# Reading a minibinder interface on a Kytococcus phosphohistidine phosphatase

A loop tryptophan, flanked by prolines and acidic residues, marked the binding site on this Kytococcus phosphohistidine phosphatase. An 80-residue minibinder faced it with its second and third helices and the loop between them. All structures and binding effects here were computed, and none was tested experimentally.

Target sequence: MTGTPAPRELAVLRHGQAHPAAPGGDDAARELTDHGRAEARRAGRQLAARWGAVDHVLHSSAVRTTQTWQEMAGELPAVAAEAVWPTPQVYEAGLVELLAALGDLPDEARQVVLVGHAPGVPTLVGHLTGVWPEGWATGEVGVLALPDDLAWADLHEGCAARLG

Starting binder: HGFEELAAFLERFRARLRNAPDDPAYRLYLQAYFFVKEYRLLERWRARHGGNPDYDDDAELASLERRFERLLRRIRRVQQ

Folding the sequences together gives this model.
């Protein structure tokens, strides 16, 4: 018989440092710099030190968030391809869109990664924890502890505590 | 400006919500409400960060402005 299930935790990230768009270029196509890729790998190692598994991943449809997840993934336990959700709803998302995207997660998911953008990511942290960040650097990770029995669709103001 | 339009929407919808709490525009109201908070938060951070390269606030402001334009278009449709 397996032991106690993993704690229910949400890791939220802002993508790594990205190149600026070319004049007239598409923001969604901006790619990570070499520094941004290193930031993503560091974020992956930070999570690997805390988690033995990752149950789901949501990332925005932007190239830079996709690349951030790809770099992180090399540092983490393998995640089934069907559990990695490229999620257009997270691109340039505000709080309401982020909560909706998280609300689609299966309730048995316990350890979830969300790779998004500022200011949406730090706004989500402020809303869920009641402690509003004063900034959020590229590649910065926040890990939020959630109640064991709270449905993802029921995430609400003050329901979480930030661990790191 | 678009901010006056957003403020007018929030004021009108708040009064309407008092009388019809299941209004289908409730999601849009919440999006507008939290957009104002997000915008103010980014302004504070830009003031504090002082050009620190670890924070790419100018790109995030440009993204927020695109969200604002989309938000205004949706508000206009709801208020037909």
């Amino acid at each position: 018989m397996t032991g106690t299930p993993a704690p229910r935790e949400l890791a939220v990230l802002r993508h790594g440092q990205a190149h600026p768009a070319a004049p007239g270029g598409d923001d969604a196509a901006r790619e990570l710099t070499d520094h941004g890729r290193a930031e993503a790998r560091r974020a992956g190692r930070q999570l690997a030190a805390r988690w033995g598994a990752v149950d789901h991943v949501l990332h925005s449809s932007a190239v830079r968030t996709t690349q951030t997840w790809q770099e992180m993934a090399g540092e983490l336990p393998a995640v089934a391809a069907e559990a990695v959700w490229p999620t257009p709803q997270v691109y340039e998302a505000g709080l309401v869109e982020l909560l909706a995207a998280l609300g689609d997660l299966p309730d048995e998911a316990r350890q979830v990664v969300l790779v998004g953008h500022a200011p949406g990511v730090p706004t989500l942290v402020g809303h869920l924890t009641g402690v509003w960040p004063e900034g959020w650097a590229t590649g910065e990770v926040g890990v939020l502890a959630l109640p064991d029995d709270l449905a993802w669709a029921d995430l609400h103001e003050g329901c979480a505590a930030r661990l790191g | 400006h678009g901010f006056e339009e957003l403020a007018a929407f929030l004021e009108r919808f708040r009064a309407r919500l008092r009388n019809a709490p299941d209004d289908p525009a409730y999601r849009l109201y919440l999006q507008a409400y939290f957009f104002v908070k997000e915008y103010r938060l980014l302004e504070r951070w830009r003031a504090r960060h002082g050009g620190n390269p670890d924070y790419d606030d100018d790109a995030e402001l440009a993204s927020l402005e695109r969200r604002f334009e989309r938000l205004l278009r949706r508000i206009r449709r709801v208020q037909q």

Each mutant was built from the reference, the best design so far, and compared with it. All substitutions were in the binder, and the phosphatase's residues are labelled "target".

## 1. Glu38 to Tyr, Ser63 to His

The predicted binding outlook was strongly negative. Glu38 had lain against target Gly94, Pro119 and Thr123 and hydrogen-bonded to the target Leu95 backbone, while Ser63 had bonded to target Glu92. The mutant had no reliable pose, so either bulky ring may have been responsible.

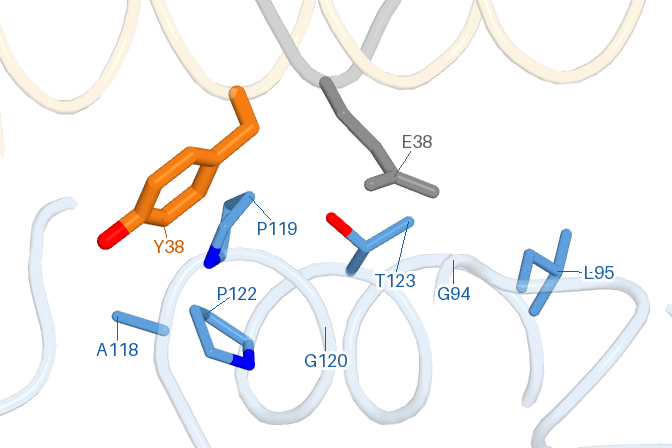
Glu38 to Tyr near target Gly94, Leu95, Pro119 and Thr123, with the old side chain gray, the new one orange and target residues blue. Here and below, any dashes link polar atoms that lie close in one sampled model; some don't hold up in repeat predictions, and the text doesn't count them.

## 2. Phe34 to Tyr, Trp45 to Met

The modelled interface was plausibly more stable, and this mutant became the reference. Tyr34 kept the contact with target Leu95 and also reached target His127. Met45 retained only target Gly135 from the tryptophan's broad footprint, but binder Leu41 gained target Pro122 and Thr123. The slimmer side chain may have let the helix settle differently, though neither substitution was tested alone.

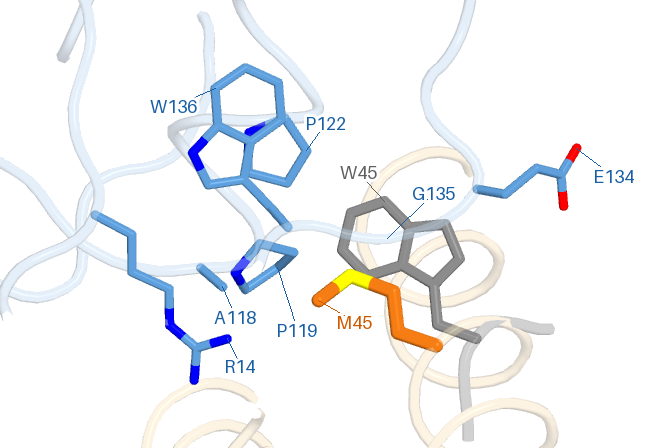
Trp45 to Met beside target Pro119, Pro122, Glu134 and Gly135.

## 3. Gln31 to His, Tyr34 to Thr, Glu60 to Leu

This binder was predicted to bind far less avidly than the reference. No dependable pose emerged. Gln31 had hydrogen-bonded to target Glu97, Tyr34 had covered target Leu95, and Glu60 had formed a salt bridge with target Arg14. Threonine lacks the ring's reach and leucine cannot pair with a charge, so several losses may have compounded.

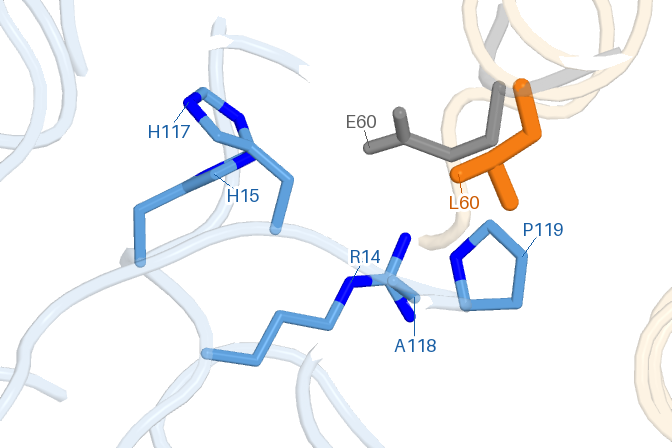
Glu60 to Leu near target Arg14, His15 and Ala118.

## 4. Met45 to Leu, Arg48 to Glu, Arg67 to Gln

One would expect much weaker binding from this mutant. Leu45 still touched target Gly135, and Gln67 preserved the hydrogen bond to the target Glu92 backbone. Glu48, however, replaced the salt bridge to target Glu134 with a like charge that hardly made contact. Repulsion was a plausible cause, alongside binder Leu41 losing target Thr123 and Trp132.

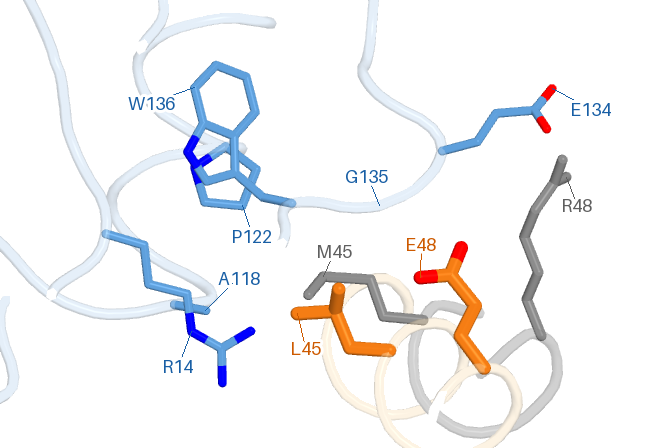
Met45 to Leu and Arg48 to Glu near target Glu134, Gly135 and Trp136.

## 5. Leu41 to Val, Met45 to Glu, Leu64 to Ile

The computed outlook for binding was negative. Val41 traded target Thr123 for Pro119, while Ile64 largely withdrew from that proline. Glu45 gained a salt bridge to target Arg14 and a bond to the target Trp136 backbone, but binder Arg48 lost its salt bridge. The new polar contacts may not have repaid the cost of stripping water from a carboxylate.

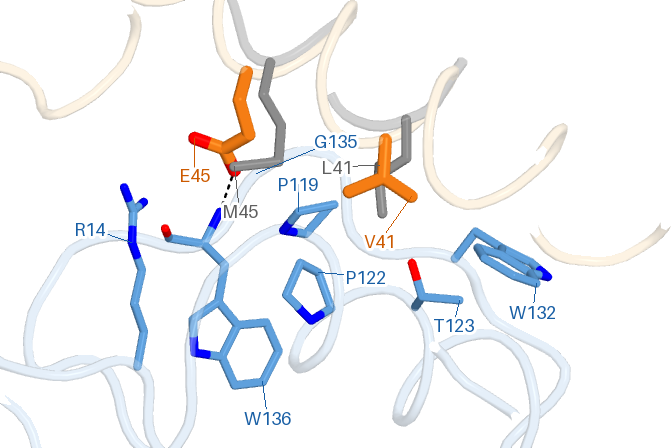
Leu41 to Val and Met45 to Glu among target Arg14, Pro119, Trp132 and Trp136.

## 6. Leu41 to Val, Glu60 to Asp, Ser63 to Ala

The interface was predicted to be more stable, and all three substitutions entered the reference. Val41 again nestled against target Pro119, Pro122 and Trp132, suggesting that mutant 5 had suffered from its other changes. The shorter Asp60 kept the salt bridge to target Arg14. Ala63 still touched target Glu92 without the serine's hydrogen bond, which therefore appeared dispensable.

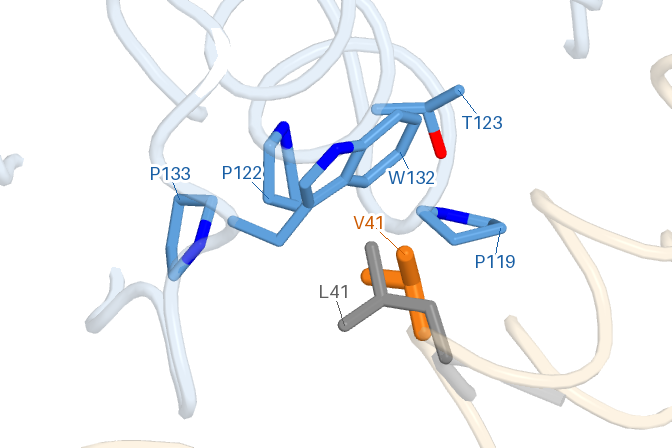
Leu41 to Val beside target Pro119, Pro122, Thr123 and Trp132.

## 7. Tyr34 to Val, Asp54 to Val, Asp57 to Leu

By prediction, this mutant should bind much less avidly than the reference. Its placement on the target was uncertain. Asp54 had bonded through its backbone to target Thr138, and Asp57 had grazed target Arg14. As in mutant 3, a short branched side chain replaced the ring covering target Leu95, a suspect although two acids disappeared too.

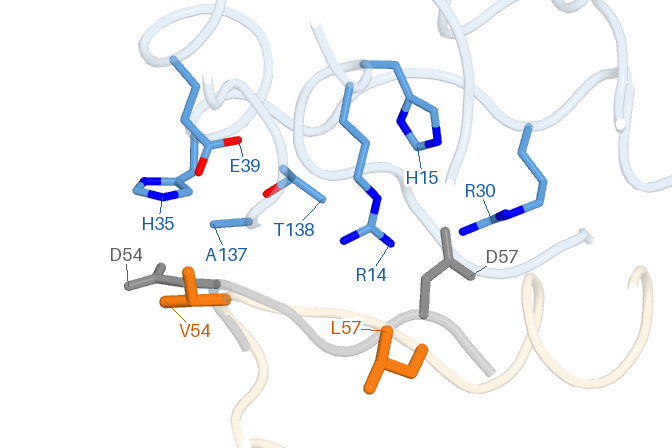
Asp54 to Val and Asp57 to Leu near target Arg14, Glu39 and Thr138.

## 8. Val41 to Thr, Arg48 to Ile, Pro53 to Tyr

One would expect about equally tight binding, and the reference stayed. Thr41 held both target prolines but lost target Trp132. Tyr53 found no lasting partner, where proline had only brushed target Gln17. Ile48 rested against target Glu134 without a salt bridge, suggesting that this charge pair was not essential.

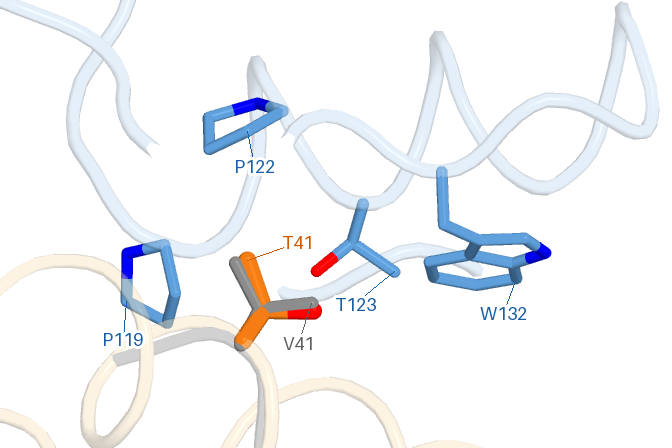
Val41 to Thr near target Pro119, Pro122 and Trp132.

## 9. Arg44 to Ala, Tyr55 to Pro

The predicted effect on binding was roughly neutral. Ala44 sat against target Glu134, which arginine had scarcely touched. Tyr55 had lain along target Gly135, Trp136 and Ala137, whereas Pro55 met target Pro20. Binder Asp54 lost target Thr138 as binder Asp56 gained target Ala18 and Arg30, so the loop seemed to exchange comparable holds.

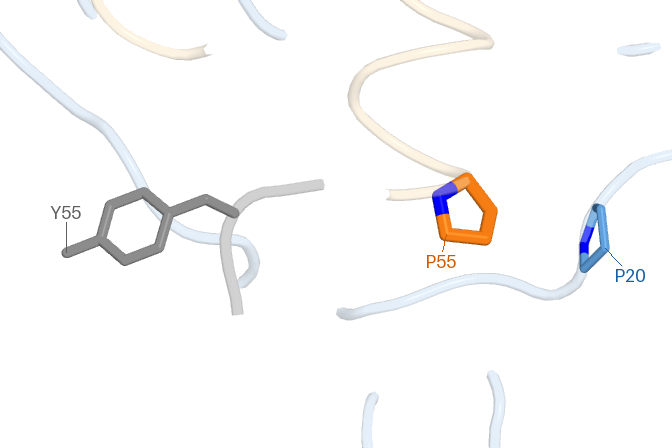
Tyr55 to Pro near target Pro20, with the old binder laid onto the new pose.

## 10. His1 to Ser, Val36 to Pro, Arg48 to Ala

The computed interface was plausibly more stable, making this the new reference. Positions 1 and 36 had no steady target contact before or after. Ala48 gave up the salt bridge to target Glu134, while binder His49 gained packing and a backbone hydrogen bond at target Trp136, and binder Met45 reached target Ala118. The smaller side chain might have allowed this approach, but proline could also have reshaped the helix.

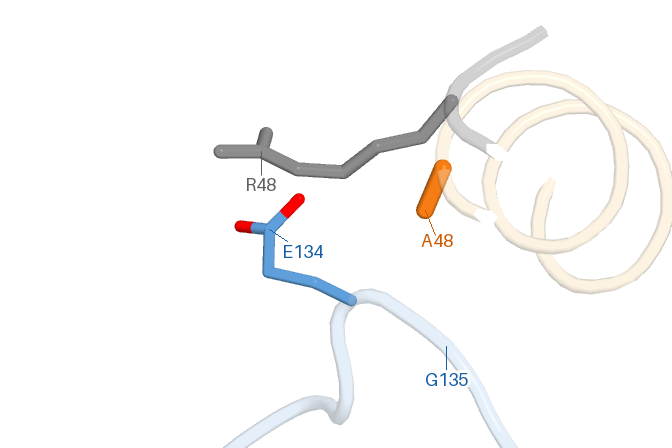
Arg48 to Ala beside target Glu134 and Gly135.

## 11. Glu69 to Ala, Arg73 to Ala

This binder was expected to bind about as avidly as the reference. Neither third-helix position steadily touched the target in either design, which probably explained the indifference.

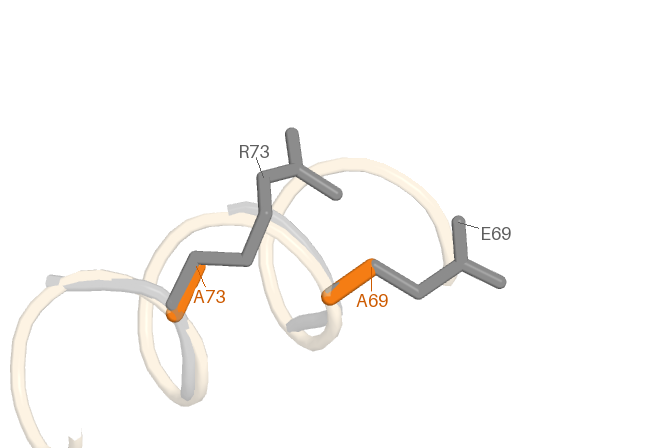
Glu69 to Ala and Arg73 to Ala, with no target residue close enough to draw.

## 12. Tyr39 to Val, Tyr55 to Pro

One would expect this mutant to bind about as tightly as the reference. Position 39 remained off the interface. Pro55 gave up the tyrosine's contact with target Ala137 and only skimmed target Pro20. Binder His49 lost target Trp136, but binder Asp56 gained target Ala18 and Thr138, perhaps compensating.

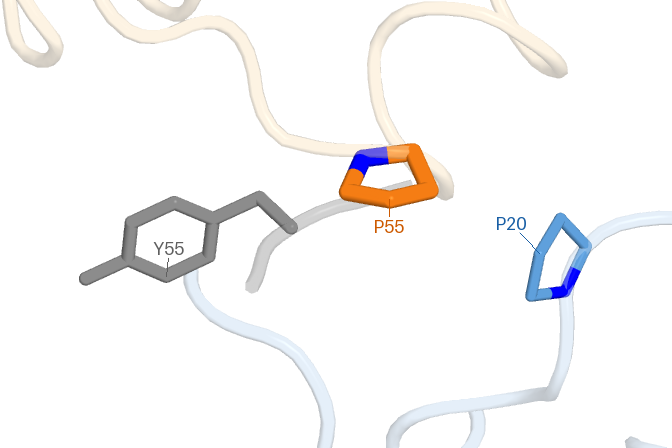
Tyr55 to Pro near target Pro20, with the old binder superimposed on the new pose.

## 13. Asp22 to Gly, Leu42 to Phe

The modelled binding outlook was unfavorable. Position 22 stayed away from the target, and Phe42 touched target Pro119 as leucine had. Binder Met45 lost target Trp136, possibly through crowding by the ring, but the contacts offered little explanation.

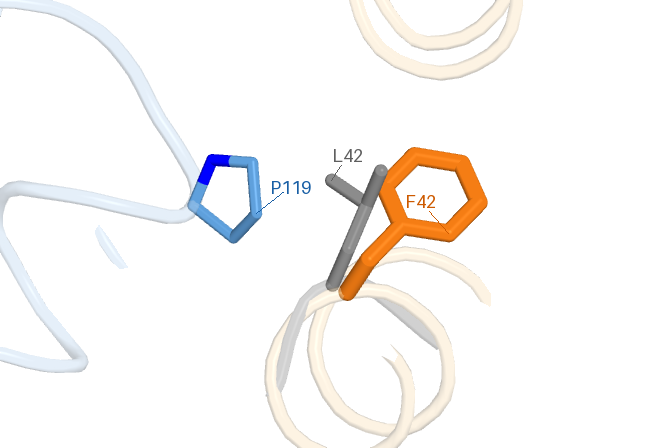
Leu42 to Phe against target Pro119.

## 14. Lys37 to Val, His49 to Lys, Ile75 to Met

The predicted interface was about as stable as before, so nothing was carried forward. Val37 kept the lysine's contact with target Trp132, suggesting that hydrocarbon sufficed there. Position 75 remained out of contact. Lys49 lost target Trp136 and brought a like charge near target Arg14, perhaps offset by new contacts from binder Tyr55 and Asp56.

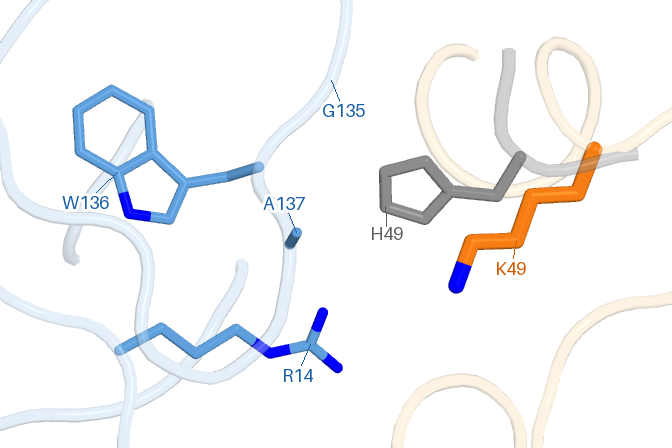
His49 to Lys near target Arg14 and Trp136.

## 15. Glu38 to Met, Arg66 to Leu

This mutant was expected to bind far less avidly than the reference. It yielded no trustworthy pose. Methionine could not reproduce the hydrogen bond from Glu38 to the target Leu95 backbone, nor leucine the salt bridge from Arg66 to target Glu92. Mutant 1 had also lost its pose on replacing Glu38, though likewise with a second substitution.

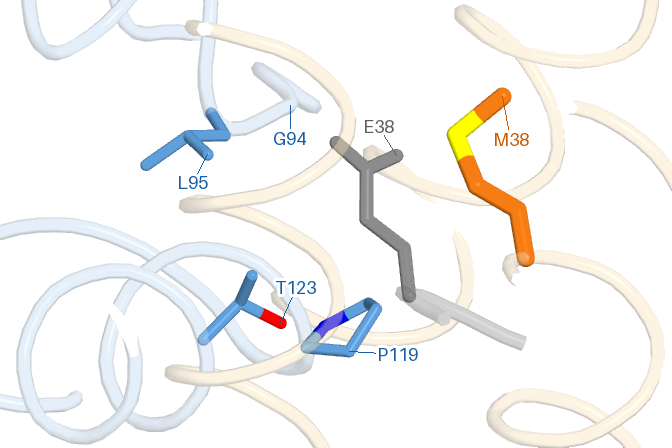
Glu38 to Met near target Gly94, Leu95, Pro119 and Thr123, with the mutant laid onto the earlier design's pose.

## The resulting design

Mutant 10 was the best overall, combining its substitutions with those of mutants 2 and 6. Its interface was confidently modelled, and it was predicted to bind far better than the starting binder.

Final binder: SGFEELAAFLERFRARLRNAPDDPAYRLYLQAYYFPKEYRVLERMRAAHGGNPDYDDDADLAALERRFERLLRRIRRVQQ

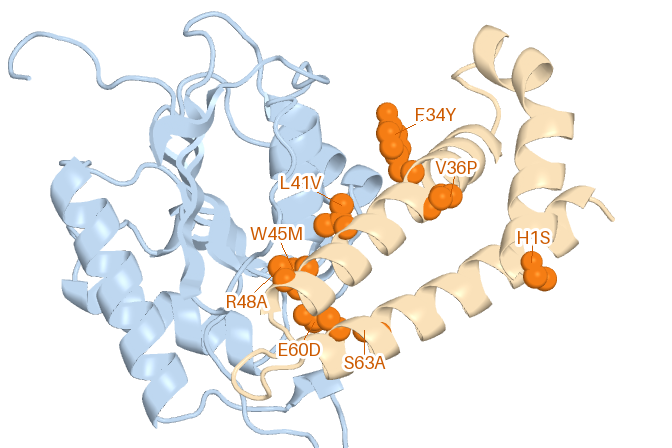
The final complex, with the target pale blue, the binder pale orange and side chains that differ from the start as orange spheres.

## What the predictions favored

Because substitutions came in groups, these preferences were inferences. Along the binder's second helix, the predictions favored an aromatic ring at 34 over target Leu95 and glutamate at 38 for the adjacent backbone. Moderate nonpolar side chains (Val41, Leu42, Met45 and Leu64) suited the patch running from target Ala118 and Pro119 to Trp132 and Trp136, with a small residue at 48.

Complementary charges completed the interface: binder Asp57 and Asp60 faced target Arg14, binder Asp56 faced target Arg30 and Arg64, and binder Arg66 faced target Glu92. Binder positions 37, 49, 55, 69 and 73 tolerated change.

The changes to avoid were short branched residues at 34, replacement of Glu38, acids at 45 or 48, probably extra bulk at 42, and leucine in place of the charges at 57, 60 or 66.